The target was holo-[acyl-carrier-protein] synthase from Negativicutes.

Target sequence: MIFGTGIDIVETNRIKKAIQHRQFVARVFTPREQEYCESRHVQRVQSYAARFAGKEAVAKAFGTGFSGGTFQDIEILPDVKGCPKVRLCGSFAAMAVETGVTQIYLSLTHTREYAAAQVILWRGDNNESGNSGANA

Starting nanobody (VHH), numbered sequentially along the chain: QLQLVESGGGLVQPGGSLRLSCEASGFTISDSIIGWYRQAPGKQRELVAYITPSGRTRYADSVKGRFTISRDNAKNTVYLQMNSLRPEDTAIYYCAKYNYTDYNTILRYWGKGTPVTVSS

The predicted pose of the binder on its target:
Amino acid sequence: MIFGTGIDIVETNRIKKAIQHRQFVARVFTPREQEYCESRHVQRVQSYAARFAGKEAVAKAFGTGFSGGTFQDIEILPDVKGCPKVRLCGSFAAMAVETGVTQIYLSLTHTREYAAAQVILWRGDNNESGNSGANA
Amino acid sequence: QLQLVESGGGLVQPGGSLRLSCEASGFTISDSIIGWYRQAPGKQRELVAYITPSGRTRYADSVKGRFTISRDNAKNTVYLQMNSLRPEDTAIYYCAKYNYTDYNTILRYWGKGTPVTVSS
């Protein structure tokens, strides 16, 4: 069942200004996210903005904001097909443990002026809530 | 091969104590969130306590102050010290490794369970 949903939209120009500050980049984005976004050349700002919106959407979907965790606890990178994927660690991983969230669905989009993200948190999967037959 | 093996369950009188052990193989236990869960007959499995890689612990309200989760990294083992046991604590106790290295999916890998019965 759906545990929570989150959506966020951000102006790319706001992110363009913010990422000029090294402290902001280091606080918000993981090293792997920075490596990916810096490799994007003309899409650099949009890649950062989309991840920022994605992290905000995850936090909203849990209903906690960032009071219990940091932006670094949420990592958003592309899979081999270029689709966004999300990994939780730290306090957000602990929130997933507490809430029973087993699946995260993430969608990202952008225009030249905005980036947006939608998140759905799913709770309860046959592979995770059953008996111990699903090891490793 | 990843494996979790619980032990230490048994029959105990109300007010008694038990210490459960969860020994891990195939991974380093301090790299994962490890949780203790319990399932009473006819009920859903519920989280009892967890410990994070950094050593932070959390407890369900029903066991707070009575149960303590701890970790011994040298033995690759997580413990659940259960004090002041009540009949309501009767359940099969499971250890679980929380897998968050995969993207989009948050899986738990379960041990076989160890039964605990609290009865006069």
């Amino acid at each position: 069942m759906i545990f929570g949903t989150g959506i966020d939209i951000v102006e790319t120009n706001r992110i363009k200004k913010a990422i000029q500050h090294r402290q902001f980049v280091a606080r918000v984005f993981t090293p792997r996210e920075q490596e990916y976004c810096e490799s994007r050349h003309v899409q650099r700002v949009q890649s950062y903005a989309a991840r920022f919106a994605g992290k905000e959407a995850v936090a909203k979907a849990f209903g906690t904001g960032f009071s219990g965790g940091t932006f670094q606890d949420i990592e958003i990178l592309p899979d081999v097909k270029g689709c966004p994927k999300v990994r939780l660690c730290g306090s957000f991983a602990a929130m997933a443990v507490e809430t029973g969230v087993t699946q995260i669905y993430l969608s990202l989009t952008h225009t030249r002026e905005y980036a947006a993200a939608q998140v759905i948190l799913w709770r309860g999967d046959n592979n995770e809530s059953g008996n111990s037959g699903a090891n490793a | 091969q990843l494996q979790l093996v619980e032990s230490g369950g048994g029959l105990v009188q109300p007010g008694g104590s038990l210490r459960l052990s969860c020994e891990a193989s195939g991974f380093t236990i301090s790299d994962s969130i490890i949780g203790w869960y319990r399932q009473a007959p006819g009920k859903q499995r519920e989280l009892v306590a967890y410990i994070t890689p950094s050593g932070r612990t959390r407890y369900a309200d029903s066991v707070k102050g009575r149960f303590t989760i701890s970790r011994d990294n040298a033995k690759n083992t997580v413990y659940l010290q259960m004090n002041s046991l009540r009949p309501e604590d009767t359940a099969i106790y499971y250890c679980a490794k929380y897998n968050y290295t995969d993207y989009n999916t948050i899986l738990r890998y379960w041990g076989k369970g160890t039964p605990v019965t609290v009865s006069s």

All structures and effects reported here were computed, by predicting complexes and comparing them, and none was measured.

## Mutant 1: L107Y+R108S

In the binder's CDR3 loop, L107 had no consistent target contact, and R108 only grazed target T102 and E128. Put simply, L107Y+R108S was predicted to make the binder stick far less tightly than the starting design, which remained the incumbent. The mutant could not be placed reliably on the target, so contacts offered no explanation, and neither replacement could be blamed alone.

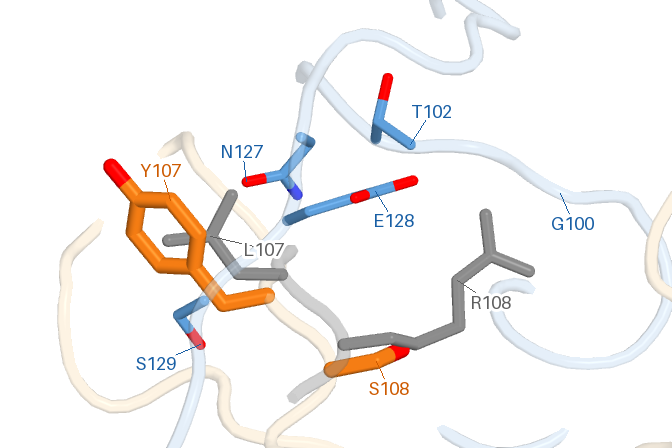
L107Y+R108S is shown with target G100, T102, N127, E128 and S129, with old side chains gray, new ones orange and target residues blue. Dashes in these pictures mark polar contacts in a single prediction; the discussion ignores those that don't recur across predictions.

## Mutant 2: Y103E

Binder Y103, in CDR3, hydrogen-bonded to target R32 and E75 and lay against the target strand K85 to R87. For Y103E, the model expected binding to fall. The glutamate found no lasting partner, and binder Y100 lost target C89 and A93, although binder N104 gained contact with target I104. A negative charge may have been unwelcome near the acidic target E75.

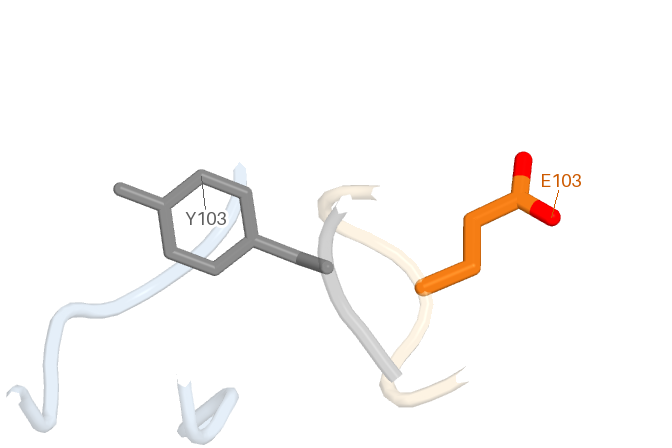
Y103E is shown with the old binder laid onto the new pose, with no target residue near enough to draw.

## Mutant 3: Y103A+I106R

This mutant removed the same tyrosine along with CDR3 residue I106, which rested against target A96, T102 and I104 and paired backbones with T102. Y103A+I106R made for a far worse predicted binder. No dependable binding geometry emerged. Arginine plausibly suited the largely nonpolar site poorly, but its effect could not be separated from that of the alanine.

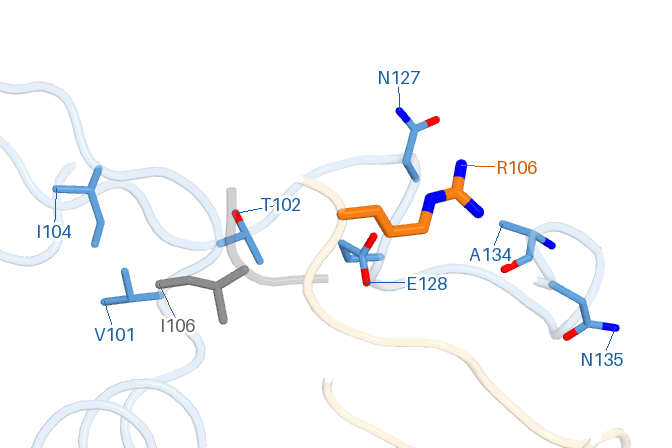
I106R is laid onto the incumbent's pose, near target V101, T102, I104, N127 and E128.

## Mutant 4: Y100F

Binder Y100, in CDR3, contacted target C89 and A93. With Y100F on the binder, predicted binding was up, and the mutant became the incumbent. The phenylalanine lay against A93, A96 and V97 of a target helix, while binder I33 lost target A94 and binder I106 lost target A96 and I104. Without its hydroxyl, the ring probably fitted this nonpolar helix face better.

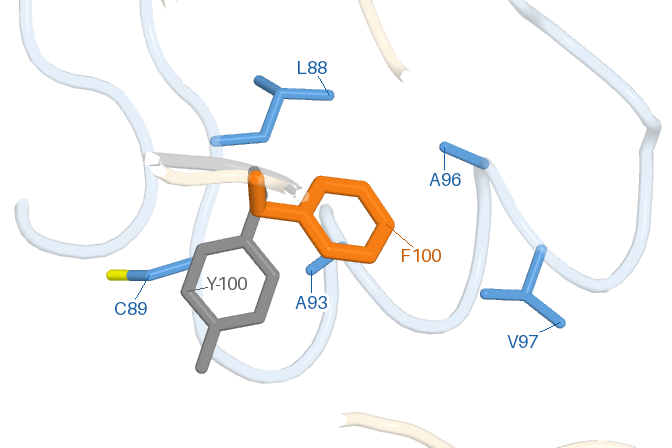
Y100F is shown with target L88, C89, A93, A96 and V97.

## Mutant 5: Y98H

Binder Y98, near the start of CDR3, leaned on target V97. Predicted affinity for the Y98H mutant went up, and the replacement was carried forward. Histidine kept the V97 contact, while binder I33 regained target A94 and binder I106 regained target I104. The smaller ring may have let the surrounding residues settle closer to the target.

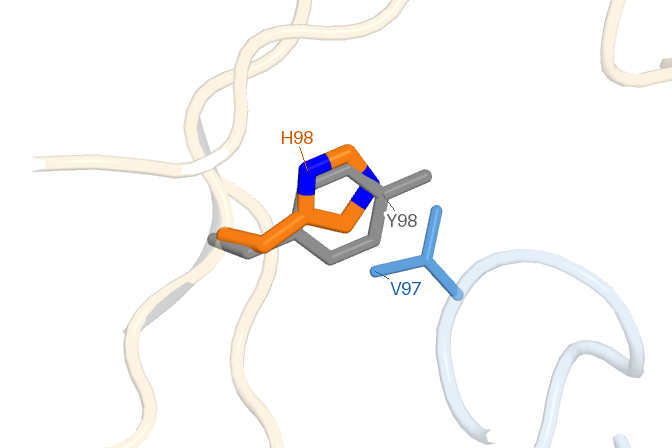
Y98H is shown beside target V97.

## Mutant 6: N104S

Binder N104, in CDR3, touched target K85 and paired backbones with target V86 and I104, with further hydrogen bonds to the V86 backbone and target Q103. Given N104S, the model expected essentially unaltered binding, and the incumbent stayed. Serine preserved these contacts and added a hydrogen bond to the backbone of target I104, suggesting that either small polar residue could serve here.

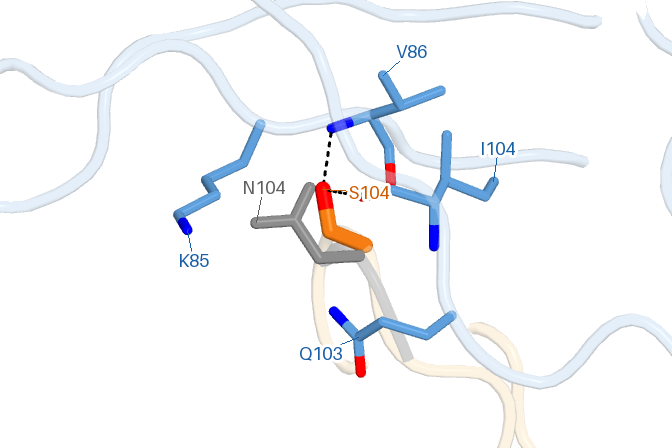
N104S is shown with target K85, V86, Q103 and I104.

## Mutant 7: Y109I

Binder Y109, at the end of CDR3, lay against target loop residues S129 and G130. In the prediction, Y109I left the binder sticking about as tightly as before, and it was not kept. Isoleucine made no persistent contact, implying that the tyrosine's hold on this loop contributed little.

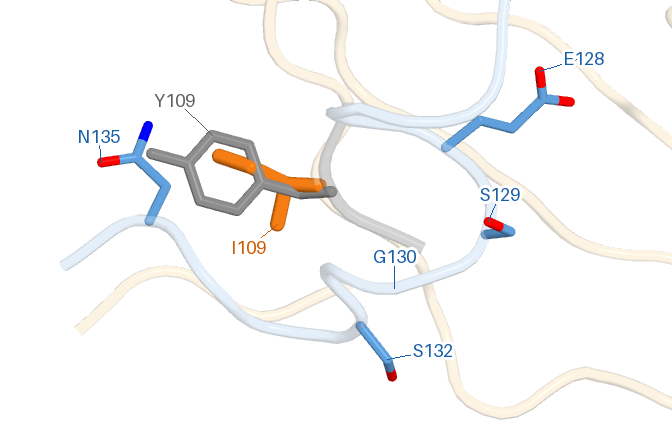
Y109I is shown with target E128, S129, G130, S132 and N135.

## Mutant 8: S32Y+T105G

Binder S32, in CDR1, had no regular partner, whereas T105, in CDR3, hydrogen-bonded to target Q103. For S32Y+T105G, the model expected binding to fall sharply. The new tyrosine found no partner either, and the glycine only brushed the target. Binder Y103 lost its bonds to target R32 and E75, and binder F100 lost target A96. Glycine may have loosened CDR3, although neither replacement was tested alone.

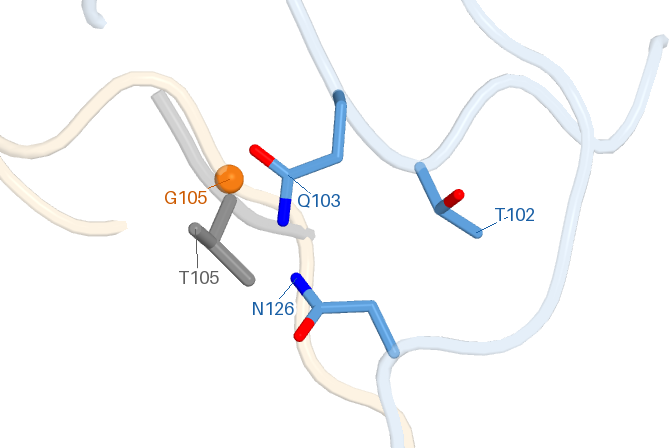
T105G is shown with target T102, Q103 and N126.

## Mutant 9: Y103Q+N104S

Binder Y103 bonded to target R32 and E75 and covered L77 and K85 to R87, while binder N104 bridged the backbones of target V86 and I104. Against the target, Y103Q+N104S made for a far better predicted binder, which became the incumbent.

The glutamine touched the target only lightly, and the serine bonded to both strands through its backbone and hydroxyl. Binder F100 lost target A96 but gained contact with L88 and a backbone hydrogen bond to R87, which binder D102 now also touched. Since N104S alone had been neutral, the gain required Y103Q, possibly in cooperation with the serine. A slimmer side chain, lacking the charge of the earlier glutamate, may have let the loop seat more closely.

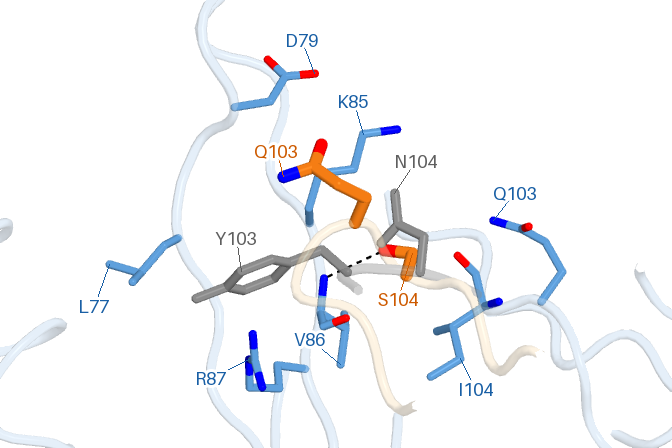
Y103Q+N104S is shown with target L77, D79, K85, V86, R87, Q103 and I104.

## Mutant 10: T101V

Binder T101, in CDR3, only skimmed target V86 and R87. With T101V, computed binding was far down against the incumbent. Valine made equally faint contact, but the binder shifted on the target and its F100 lost the backbone bond to target R87. The two side chains are similar in shape, so the threonine hydroxyl probably helped maintain the loop's conformation.

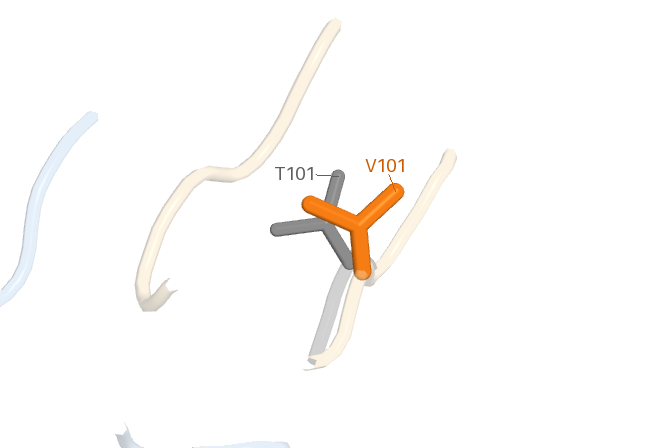
T101V is shown with no target residue close enough to draw.

## Mutant 11: T101E+S104T

This mutant replaced the binder's lightly touching T101 together with S104, its bridge between target V86 and I104. Predicted affinity for T101E+S104T went down steeply. The glutamate formed a salt bridge and a backbone hydrogen bond with target R87, but the new threonine lost the bonds to both strands. Binder F100 lost its bond to target R87, D102 its contact there, and T105 its bond to target Q103. A branched side chain at position 104 may have crowded the strands, though either replacement could have contributed.

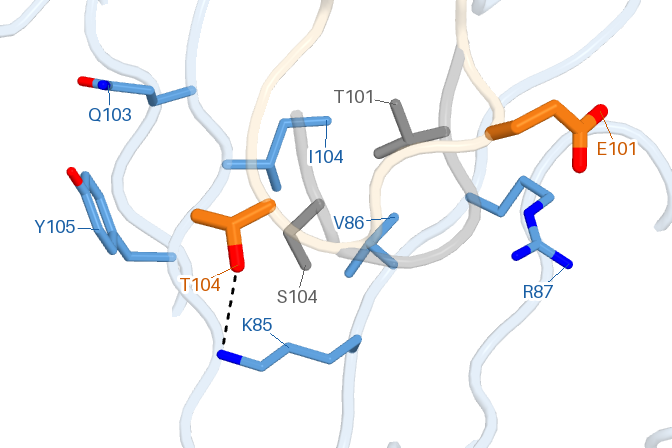
T101E+S104T is shown with target K85, V86, R87, Q103, I104 and Y105.

## Mutant 12: S104E

The hydroxyl of binder S104 bonded to the backbones of target V86 and I104. Given S104E, the model expected greatly diminished binding. Glutamate formed a salt bridge with target K85, touched Y105 and kept the backbone pairing with I104, but lost the bonds to V86. Binder D102 left target R87 for a salt bridge with R32, close to the like-charged E75. The new ion pairs apparently could not compensate for the broken link between the strands.

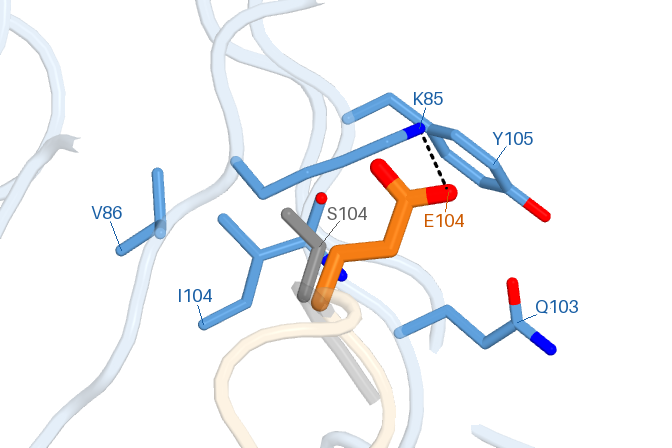
S104E is shown with target K85, V86, Q103, I104 and Y105.

## Mutant 13: Y109Q

In this incumbent, binder Y109 merely brushed the target loop from E128 to N131. Put simply, Y109Q was predicted to leave binding about as tight, and it was not adopted. Glutamine grazed target G133, while binder I106 gained target A96 and binder T105 lost its bond to target Q103. As with isoleucine, the position appeared peripheral.

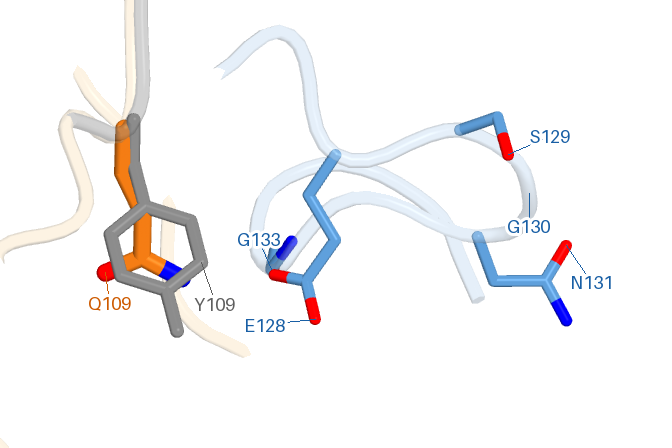
Y109Q is shown with target E128, S129, G130, N131 and G133.

## Mutant 14: R58H

Binder R58, in CDR2, had formed a salt bridge with target E98 in the starting design but scarcely reached it in the incumbent. For R58H, the model expected binding to hold, and the incumbent was retained. Histidine rested against E98, suggesting that a positive charge was dispensable here.

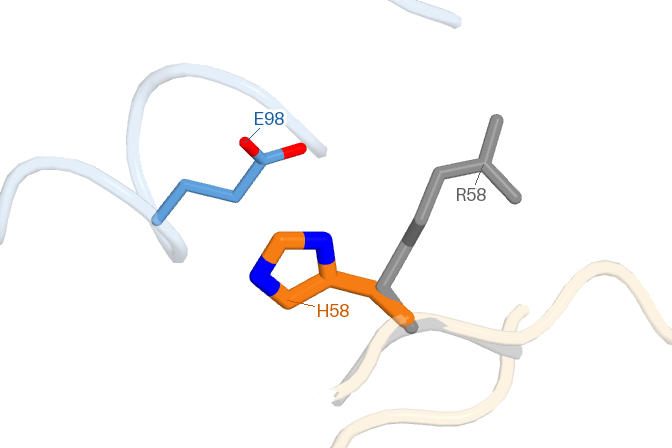
R58H is shown beside target E98.

## Mutant 15: I106Q+R108Q

Binder I106 sat against target V101, T102 and I104, while binder R108 loosely bordered target T102 and the loop from G124 to S129. I106Q+R108Q made for a far worse binder in the model. No reliable placement was found. Loss of the nonpolar contact at position 106 would fit mutant 3 as well, but R108 had also been replaced in mutant 1, so the cause remained unresolved.

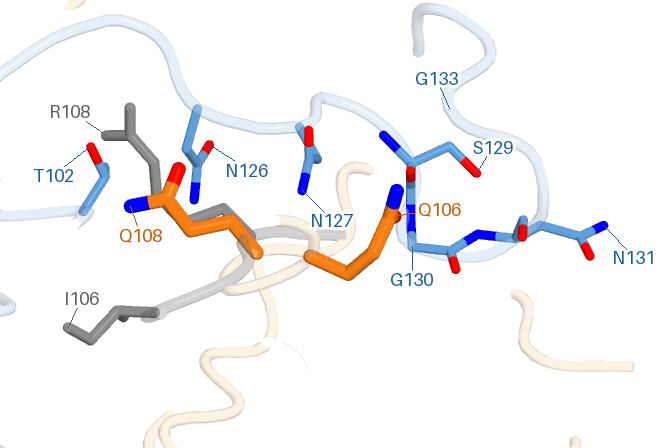
I106Q+R108Q is laid onto the incumbent's pose, near target T102, N126, N127, S129, G130, N131 and G133.

## Mutant 16: S104Y

Binder S104 lay against target I104 and bonded to both target strands. With S104Y on the binder, predicted binding was far below the incumbent's. Tyrosine contacted only target K85 and kept none of the hydrogen bonds. Binder D102 also lost target R87, and binder T105 its bond to target Q103. The ring was probably too bulky to let the backbones meet.

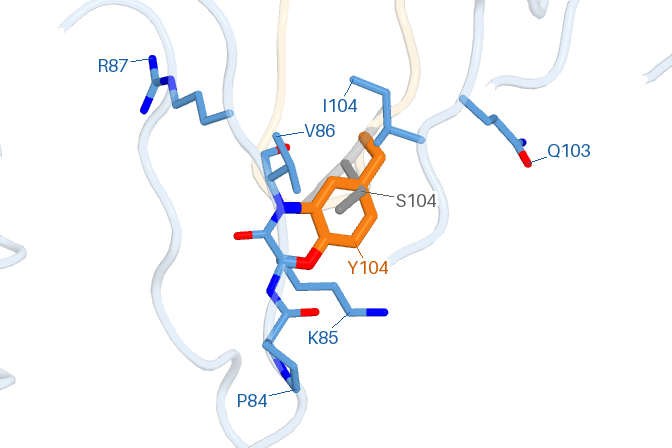
S104Y is shown with target P84, K85, V86, R87, Q103 and I104.

## Mutant 17: S104D+T105S

The binder's strand-bridging S104 was replaced along with T105, which hydrogen-bonded to target Q103. Predicted affinity for S104D+T105S dropped sharply. The new serine kept the Q103 bond, and the aspartate retained both backbone pairings and added a salt bridge to target K85. However, the side-chain bond to the backbone of target I104 disappeared, as did the bond from binder F100 to target R87. These modest changes only partly explained the drop. A charge beside the target backbone may have been costly, but neither replacement was isolated.

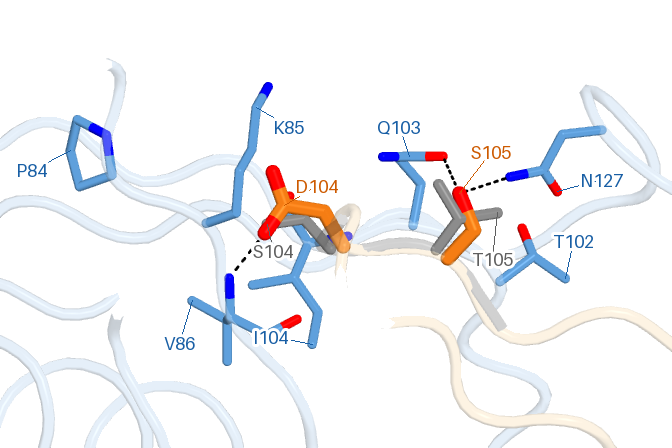
S104D+T105S is shown with target P84, K85, V86, T102, Q103, I104 and N127.

## Mutant 18: T101D

Binder T101 made only glancing contact with target V86 and R87. Given T101D, the model expected diminished binding. Aspartate formed a salt bridge with target R87, binder Q103 gained target K85, and binder Y109 reached target N135 and A136. Yet binder F100 lost its backbone bond to R87, and binder D102 its contact there. Every mutant at position 101 lost that bond, suggesting that threonine supported a loop shape worth more than a salt bridge.

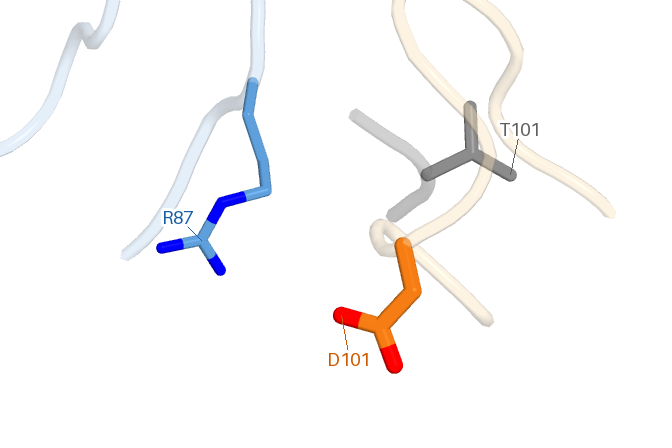
T101D is shown beside target R87.

## Final design and target preferences

The best design was mutant 9, which carried Y98H+Y100F+Y103Q+N104S. It was predicted to bind far better than the starting design, and its interface was modelled with confidence.

Final sequence: QLQLVESGGGLVQPGGSLRLSCEASGFTISDSIIGWYRQAPGKQRELVAYITPSGRTRYADSVKGRFTISRDNAKNTVYLQMNSLRPEDTAIYYCAKHNFTDQSTILRYWGKGTPVTVSS

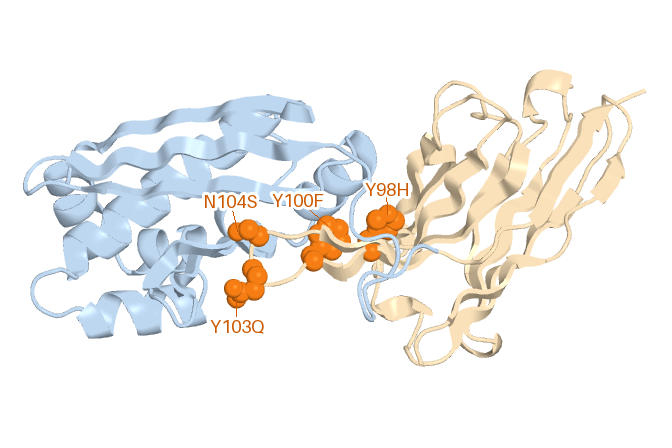
The whole final complex is shown with the target pale blue, the binder pale orange and the side chains of Y98H+Y100F+Y103Q+N104S as orange spheres.

The predictions favored a CDR3 that paired backbones with the target strands at V86, T102 and I104. Binder position 104 was best served by a small, neutral, polar side chain, serine in the final design. Glutamate and tyrosine there were strongly disfavored, as were double mutants containing threonine or aspartate. Nearby on the binder, the model preferred glutamine at 103 alongside that serine, and threonine at 101. Keeping binder T105 and the nonpolar I106 also appeared advisable, although that evidence came only from double mutants.

On the target helix around A93 and V97, the predictions favored phenylalanine at binder position 100 and histidine at 98 over tyrosine. Binder I33, L47 and Y50 also covered this helix but were never varied, while positions 58 and 109 tolerated the replacements tried. The predictions argued against adding acidic residues at binder positions 101, 103 and 104: every such mutant fared worse, even when it formed a salt bridge with target K85 or R87.